Nanobody replacements against a Listeria heavy metal-associated domain

A proline sits in a loop just past the end of a helix, offering a rigid, nonpolar ring on a surface that is otherwise rich in amides and glutamates. This patch belongs to the target, a heavy metal-associated domain-containing protein from Listeria monocytogenes, of which the sequence here may be a single domain. The binder is a nanobody (VHH) of 124 residues. All structures and binding effects described here are computed, and none should be taken as a laboratory measurement.

Target sequence: MAEKTVYRVDGLSCTNCAGKFEKNVKQLPGVTSATVNFGASRISVEGQTTIEELEEAGAFENLIIRDDQEND

Starting nanobody: QVQLVESGGGLVQAGGSLRLSCAASRRSSYRYNMAWFRQAPGKEREFVAKIDWNGGTTTYGDSVKGRFTISRDNAEYLVYLQMDSLKPEDTAVYYCAASLFKNAGDSEEDYRYWGQGTQVTVSS

The two are predicted to dock like this:
Amino acid sequence: MAEKTVYRVDGLSCTNCAGKFEKNVKQLPGVTSATVNFGASRISVEGQTTIEELEEAGAFENLIIRDDQEND
Amino acid sequence: QVQLVESGGGLVQAGGSLRLSCAASRRSSYRYNMAWFRQAPGKEREFVAKIDWNGGTTTYGDSVKGRFTISRDNAEYLVYLQMDSLKPEDTAVYYCAASLFKNAGDSEEDYRYWGQGTQVTVSS
């Protein structure tokens, strides 16, 4: 079952950074595809992953990954 | 974050065998590409072996091919380096390393997590 999950991404400062983050997420185990929406500060991920692994993919820019449903 | 602890080092005569173990601190570590590097005194750190998380594909440095075997036990989150036909030139501190990224290769820059190392000494 291909599961698509959207996460909020804080700290994306530019499109080059977004591209590098997207590339890194595609290299995570269990991820089949990933698409960053820079304007919405979101990433859509197909496959199985965790916030901890996504934050590792974003560590180069100290990105913070959150569930899309976070308030405040 | 993953903590790695190596064990199994020691003194062995040339031609002998040792098995090194690397224990990871988290069960999710089975998702990591794992590698062994070594560093002899006065030399740069050298790639020894890698095993990927998916399918168990292995890669070896030229100096150890045919003599060393990397393997993993995902149920126990352990990685092993079986070293056979040891030579004095294999004397080094051996380090376990880990990366989540599928494209991690034979460069130390590809690996984020490192153990403290275990000494292997091969006497003539």

Residues are numbered sequentially along each chain, without an antibody numbering scheme. The proline is target Pro29, with Asn24, Gln27 and Leu28 just before it and a helix bearing Glu52, Glu53, Glu56 and Ala57 nearby. All replacements are in the nanobody's binding loops, CDR1, CDR2 and CDR3. Each candidate is built on and compared with the reference, the best design so far. The first reference is the starting nanobody, which the prediction cannot place on the target with confidence.

Candidate 1. Tyr32His, in CDR1, leaves the ranking about level. Histidine keeps an aromatic ring and the ability to form hydrogen bonds, in a smaller side chain. Neither version has a dependable position on the target, so there are no contacts to compare, and the reference keeps its tyrosine.

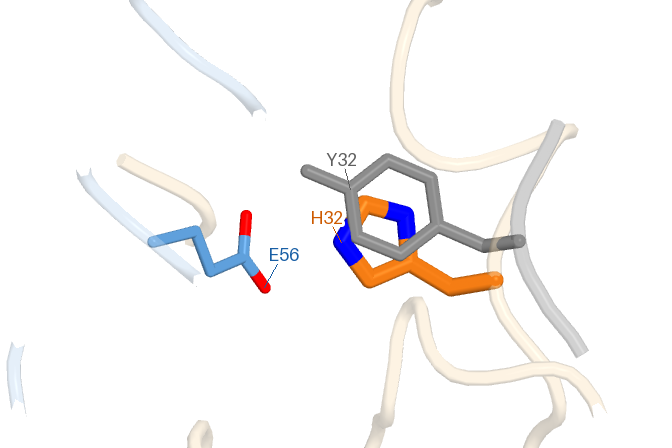
Tyr32His near target Glu56, with the old side chain in gray, the new one in orange and target residues in blue, as in all the close-ups. Dashes in these pictures mark polar contacts in a single prediction; the description keeps to bonds found in a majority of the models.

Candidate 2. Arg31Phe in CDR1, with Phe101Tyr and Tyr113Ile in CDR3, ranks lower. The set removes a positive charge, adds a hydroxyl to one ring and exchanges another ring for a branched chain. Losing arginine could be unhelpful against an acidic target, but the placement remains uncertain and no single replacement can be blamed.

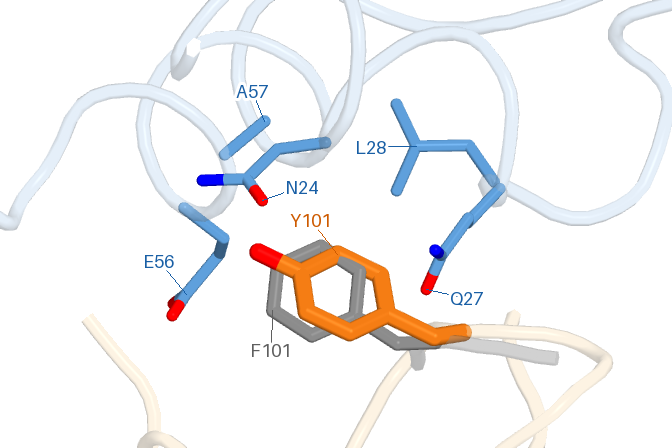
Phe101Tyr, shown with target Asn24, Gln27, Leu28, Glu56 and Ala57.

Candidate 3. With Arg26Lys and Tyr32Val in CDR1 and Tyr113His in CDR3, predicted affinity is essentially unchanged. Lysine preserves the charge at 26, while both tyrosines give way to smaller residues. The nanobody still has no settled position, so this tolerance says little about what those side chains could do in an interface. The reference stays.

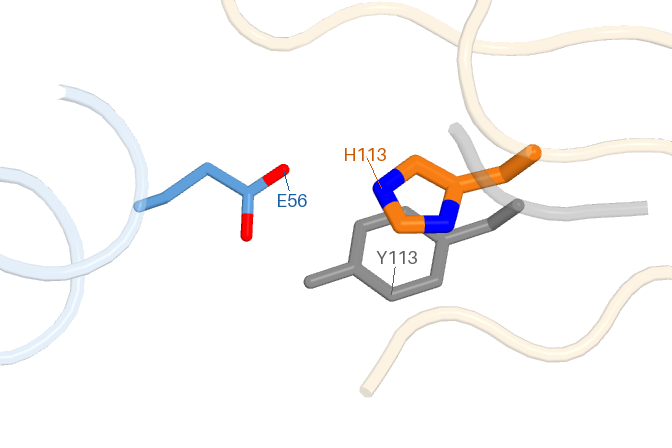
Tyr113His beside target Glu56.

Candidate 4. Arg26Gln in CDR1, together with Leu100Gly and Tyr113Ser in CDR3, is predicted to diminish binding. A charge disappears, and two large side chains shrink to little or nothing. Glycine also makes a backbone more flexible, which might leave CDR3 less well organized, though there is no reliable model of the complex to check this against.

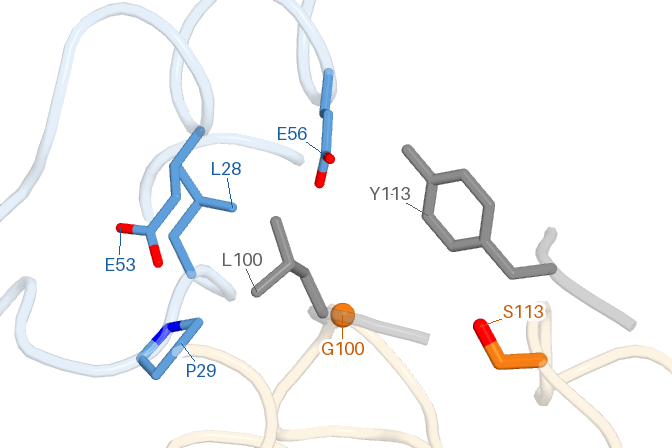
Leu100Gly and Tyr113Ser, with target Leu28, Pro29, Glu53 and Glu56.

Candidate 5. Lys102Tyr, alone in CDR3, gives a poorer predicted binder. A flexible, positively charged chain becomes a broad, neutral ring. Here the drop belongs to one replacement, but the docking is too uncertain on both sides of the comparison for contacts to explain it.

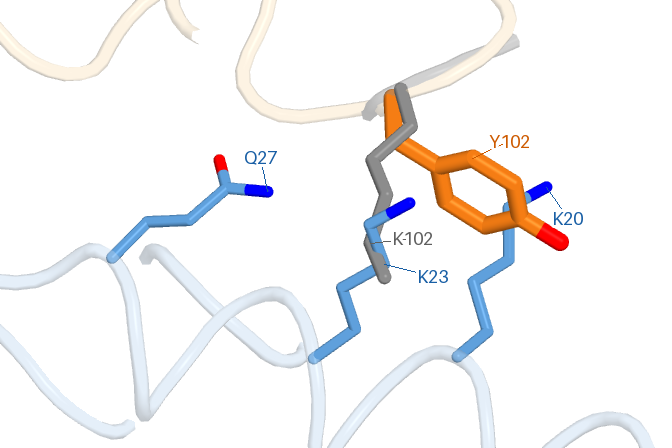
Lys102Tyr with target Lys20, Lys23 and Gln27, the old binder superimposed on the new pose.

Candidate 6. The combination of Tyr32Phe in CDR1 with Phe101Ile and Tyr113His in CDR3 ranks lower. Position 32 loses its hydroxyl and position 101 its aromatic ring. Tyr113His also appears in candidate 3, which holds level, so suspicion falls more on the other two replacements. With no trustworthy placement, that remains an inference.

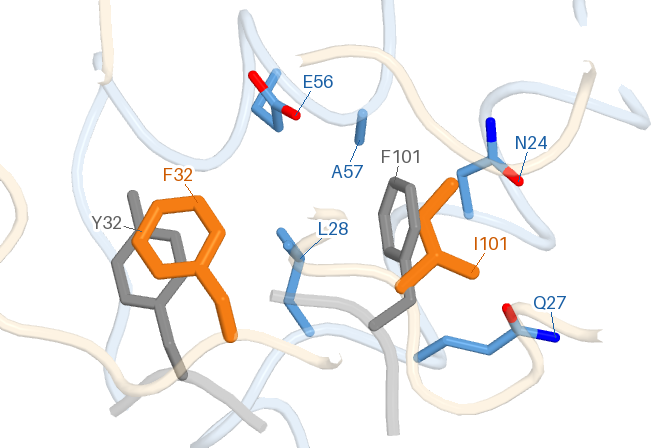
Phe101Ile and Tyr32Phe, alongside target Asn24, Gln27, Leu28, Glu56 and Ala57.

Candidate 7. When CDR3 takes Phe101Trp, Lys102Arg and Tyr113Thr, predicted affinity falls. The first two keep their chemical class but grow larger, while threonine retains a hydroxyl without the reach of tyrosine. The complex stays poorly defined, and the effects of added and removed bulk cannot be separated.

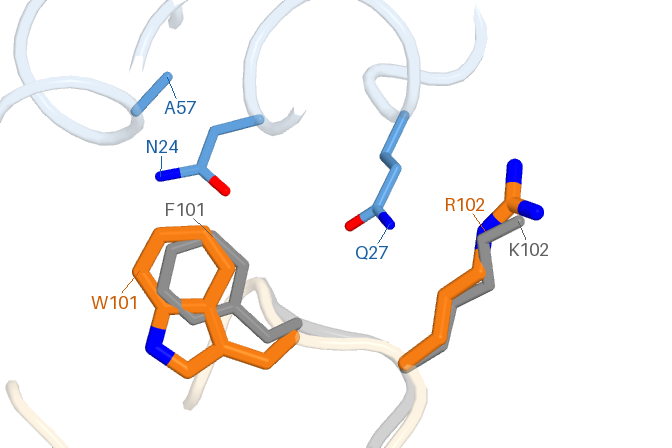
Lys102Arg and Phe101Trp with target Asn24, Gln27 and Ala57, the old binder overlaid on the new pose.

Candidate 8. Lys102His, a single replacement in CDR3, ranks below the reference. Histidine is shorter than lysine and mostly uncharged at neutral pH. Taken with candidate 5, this suggests that a ring suits position 102 poorly in the starting nanobody, although neither candidate yields contacts firm enough to show why.

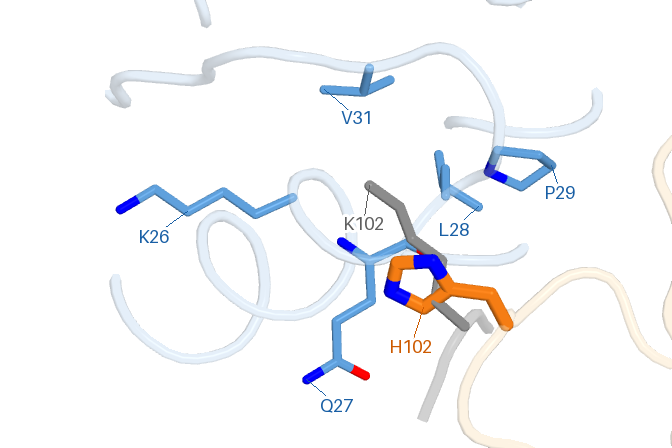
Lys102His near target Lys26, Gln27, Leu28, Pro29 and Val31.

Candidate 9. Arg31His in CDR1, joined by Arg112Lys and Tyr113Arg in CDR3, is a poorer predicted binder. In effect a positive charge moves from CDR1 to the end of CDR3, leaving the net charge about the same. The position and shape of charged groups may therefore matter, but the model offers no credible interface in which to test that idea.

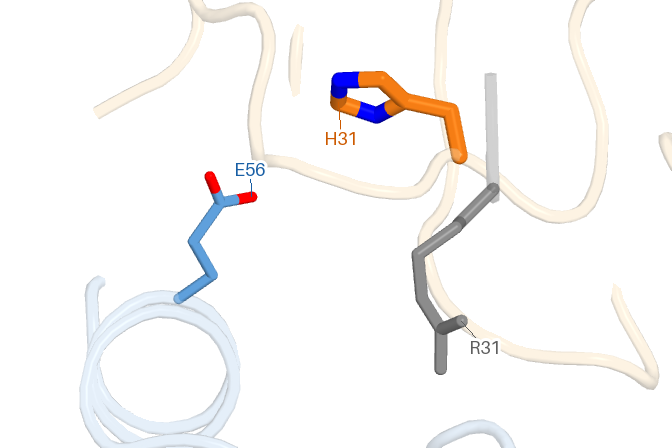
Arg31His with target Glu56, the old binder laid over the new pose.

Candidate 10. Tyr32Thr in CDR1, plus Asn103Ile and Tyr113Asn in CDR3, is predicted to diminish binding. Two aromatic side chains become short polar ones, and a small amide becomes hydrophobic. The nanobody again finds no clear seat on the target, so the cause is unresolved.

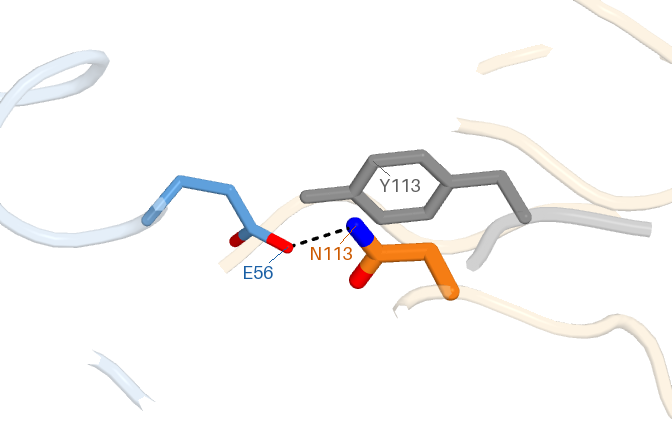
Tyr113Asn next to target Glu56.

Candidate 11. For Arg26Gly in CDR1 with Phe101Trp and Tyr113Ser in CDR3, predicted affinity falls. Phe101Trp recurs from candidate 7 and Tyr113Ser from candidate 4, both of which also rank lower. Neither is tested alone, however, and the uncertain docking cannot distinguish their effects from the loss of the arginine.

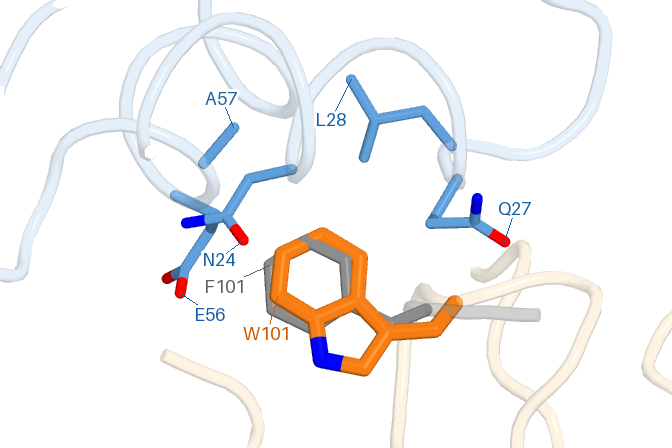
Phe101Trp, drawn with target Asn24, Gln27, Leu28, Glu56 and Ala57.

Candidate 12. Phe101Leu, Lys102Arg and Tyr113Trp, all in CDR3, together rank lower. Each is conservative by chemical class, yet each changes the shape of the side chain. There are no dependable contacts to interpret. So far every candidate that gives up Phe101 has lost ground, though always with other replacements present.

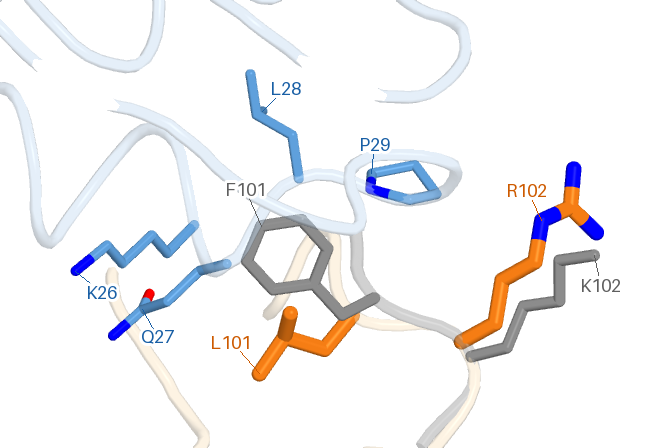
Lys102Arg and Phe101Leu with target Lys26, Gln27, Leu28 and Pro29, the old binder superimposed on the new pose.

Candidate 13. Leu100His, Lys102Leu and Tyr113Arg in CDR3 make a poorer predicted binder. Position 100 becomes more polar, position 102 becomes hydrophobic and position 113 gains a charge. The orientation on the target is still in doubt, so the result counts against the combination without settling the value of any member.

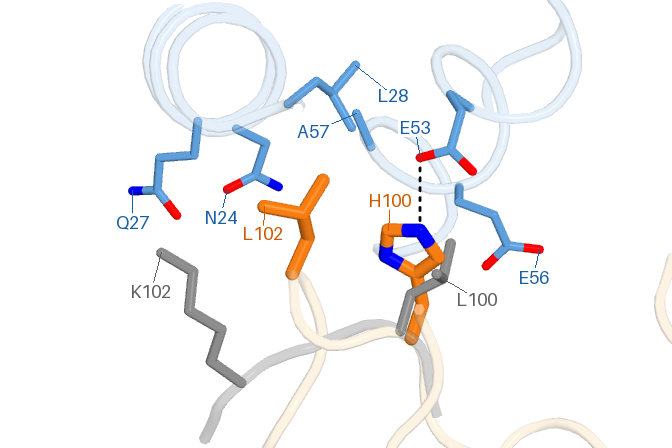
Lys102Leu and Leu100His with target Asn24, Gln27, Leu28, Glu53, Glu56 and Ala57, the old binder overlaid on the new pose.

Candidate 14. Tyr113Phe, by itself in CDR3, ranks about the same as the reference. Only the hydroxyl is removed. That group appears dispensable in a nanobody with no defined binding position, which need not hold for one that is docked. The starting sequence remains the reference.

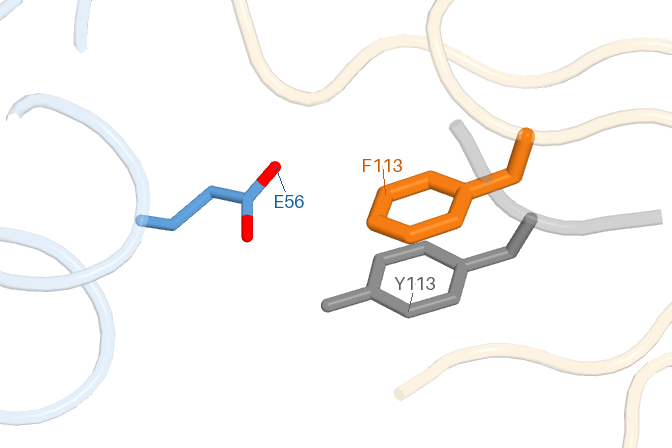
Tyr113Phe beside target Glu56.

Candidate 15. Leu100Ile, alone in CDR3, is predicted to boost binding. The model now places the nanobody with some confidence, and Ile100 rests against target Leu28 and Pro29 in the loop and Glu53 and Glu56 in the helix. The leucine and proline offer nonpolar surface, as do the carbon stems of the glutamates, so a hydrocarbon side chain suits the spot.

Leucine and isoleucine have the same atoms, which points to shape as the difference. Isoleucine branches closer to the backbone and may fit this surface better or steady the loop. Glycine and histidine, present here in lower-ranking combinations, lack that branched hydrocarbon shape. Ile100 is carried forward in the new reference.

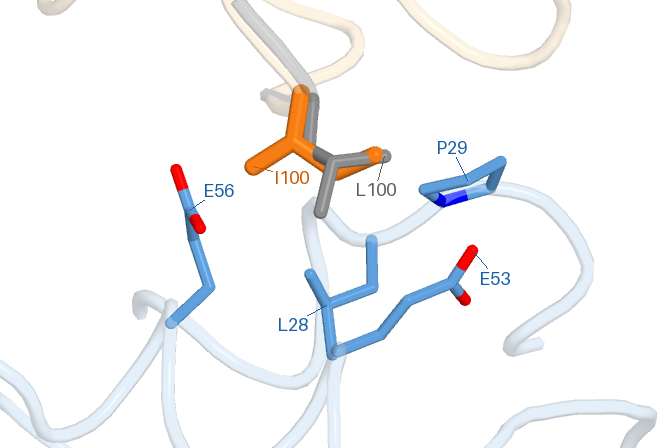
Leu100Ile among target Leu28, Pro29, Glu53 and Glu56.

Candidate 16. With Asn54Thr in CDR2 and Lys102Leu and Tyr111Trp in CDR3, predicted affinity rises. Positions 54 and 111 make no consistent contact with the target before or after. In the reference, Lys102 hydrogen-bonds to the backbone of target Lys26 and Val31 and lies against Gln27 and Leu28. Leu102 retains only the contact with Gln27, including a hydrogen bond between the two backbones, which needs no particular side-chain group.

Elsewhere, the backbone of nanobody Asn103 gains a hydrogen bond to target Gln27. Nanobody Arg26 loses its salt bridge to target Glu52, and nanobody Arg31 no longer leans on target Glu53. CDR3 may be settling more closely around Gln27, but the mixed changes do not fully explain the gain. Lys102Leu also appears in the lower-ranking candidate 13 and cannot take the credit alone. All three replacements enter the reference.

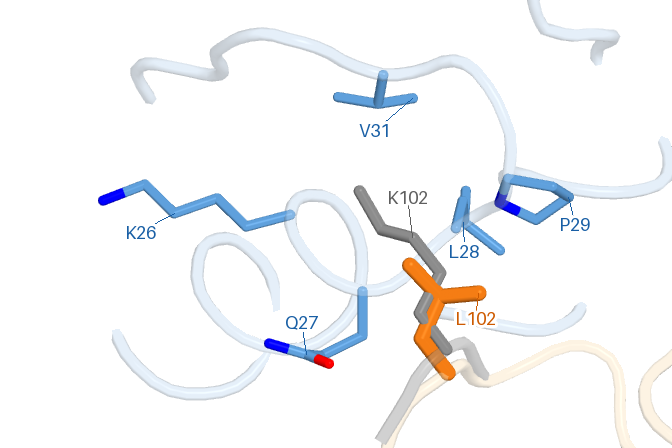
Lys102Leu with target Lys26, Gln27, Leu28, Pro29 and Val31.

Candidate 17. Tyr30Ser in CDR1, Gly56Arg in CDR2 and Asp106Pro in CDR3 give a better predicted binder. None of these positions holds a lasting contact with the target in either design, so direct contacts do not account for the result. Gaining an arginine and losing an aspartate makes the nanobody more positive, which could suit the acidic target, and proline may stiffen CDR3. Both explanations are inferences, and no replacement is isolated. The set is carried forward as the reference.

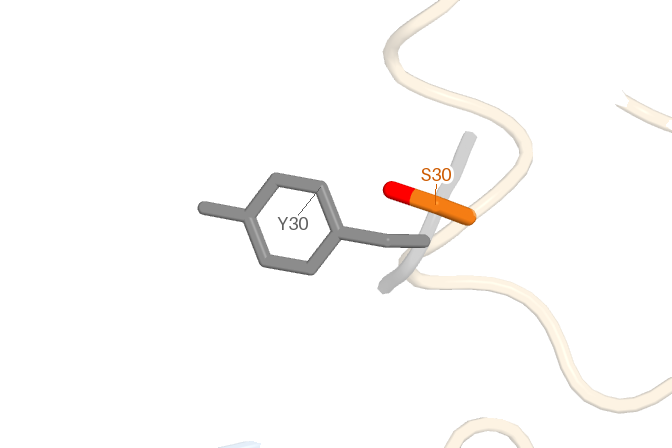
Tyr30Ser, with no target residue near enough to be drawn.

Candidate 18. Phe101Tyr, Leu102Tyr and Asn103Gln, consecutive in CDR3, rank far lower. In the reference, Phe101 nestles against target Asn24, Gln27, Leu28 and Ala57, while Leu102 and Asn103 both touch Gln27 and hydrogen-bond to it through their backbones. After the replacements, the complex can no longer be modelled with confidence.

All three side chains grow, which may crowd a closely fitted segment. The hydroxyl added at 101 could also be hard to accommodate near target Leu28 and Ala57. Tyrosine at 101 and at 102 each appears in an earlier lower-ranking design, in candidates 2 and 5, but blame here cannot be divided. The reference is retained.

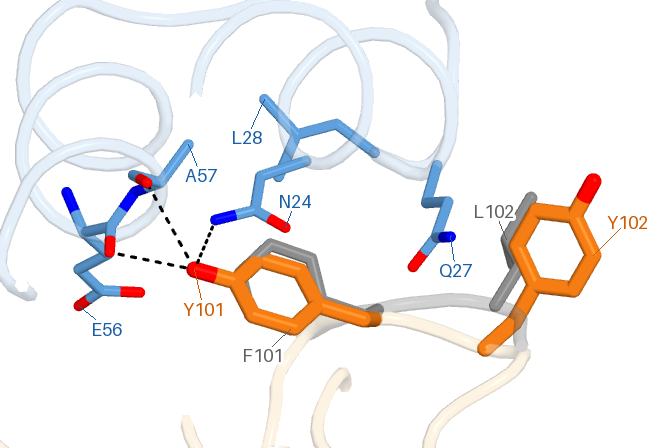
Phe101Tyr and Leu102Tyr, with target Asn24, Gln27, Leu28, Glu56 and Ala57.

The best design overall is candidate 17, which carries Tyr30Ser, Asn54Thr, Gly56Arg, Leu100Ile, Lys102Leu, Asp106Pro and Tyr111Trp. It ranks far higher than the starting nanobody, and its predicted interface is moderately confident.

Final nanobody: QVQLVESGGGLVQAGGSLRLSCAASRRSSSRYNMAWFRQAPGKEREFVAKIDWTGRTTTYGDSVKGRFTISRDNAEYLVYLQMDSLKPEDTAVYYCAASIFLNAGPSEEDWRYWGQGTQVTVSS

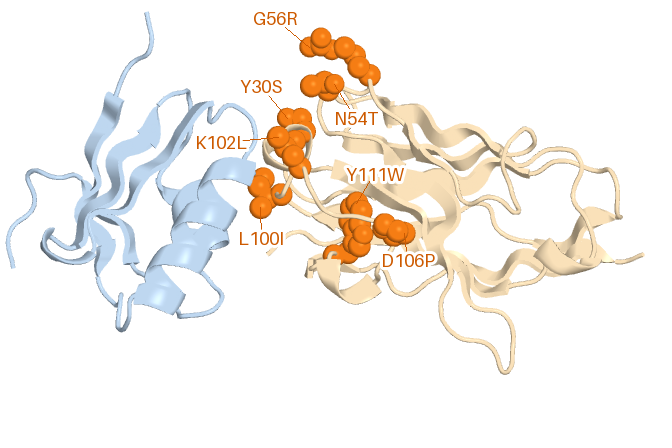
The whole final complex, with the target in pale blue, the binder in pale orange and side chains that differ from the start as orange spheres.

For this target, the predictions favor a compact hydrophobic core supplied by CDR3. Nanobody position 100 is best served by isoleucine, lying between the target's Leu28 and Pro29 and its acidic helix, and this is the only gain traced to a single replacement. Phenylalanine at 101 covers the neighboring patch around target Leu28 and Ala57, while Trp53 in CDR2 adds a ring against target Pro29. At 102 and 103, leucine and asparagine go with a backbone that hydrogen-bonds to target Gln27.

Around that core, the final model answers the target's glutamates with positive charges and hydrogen-bond donors. Nanobody Arg26 pairs with target Glu52, a salt bridge that comes and goes between designs. Nanobody Arg31 pairs with target Glu53, rests on Pro29 and hydrogen-bonds to the backbone of Pro29 and Gln48. Target Glu56 takes a salt bridge from nanobody Arg112 and hydrogen bonds from nanobody Tyr32 and Tyr113. These residues are reasonable to keep, although replacements at those positions are tested only in designs without a reliable placement.

The predictions argue against tyrosine or histidine at nanobody position 102 and against enlarging positions 101 to 103 together. They also give no support to replacing Phe101, or to glycine or histidine at 100, though that evidence comes only from combinations.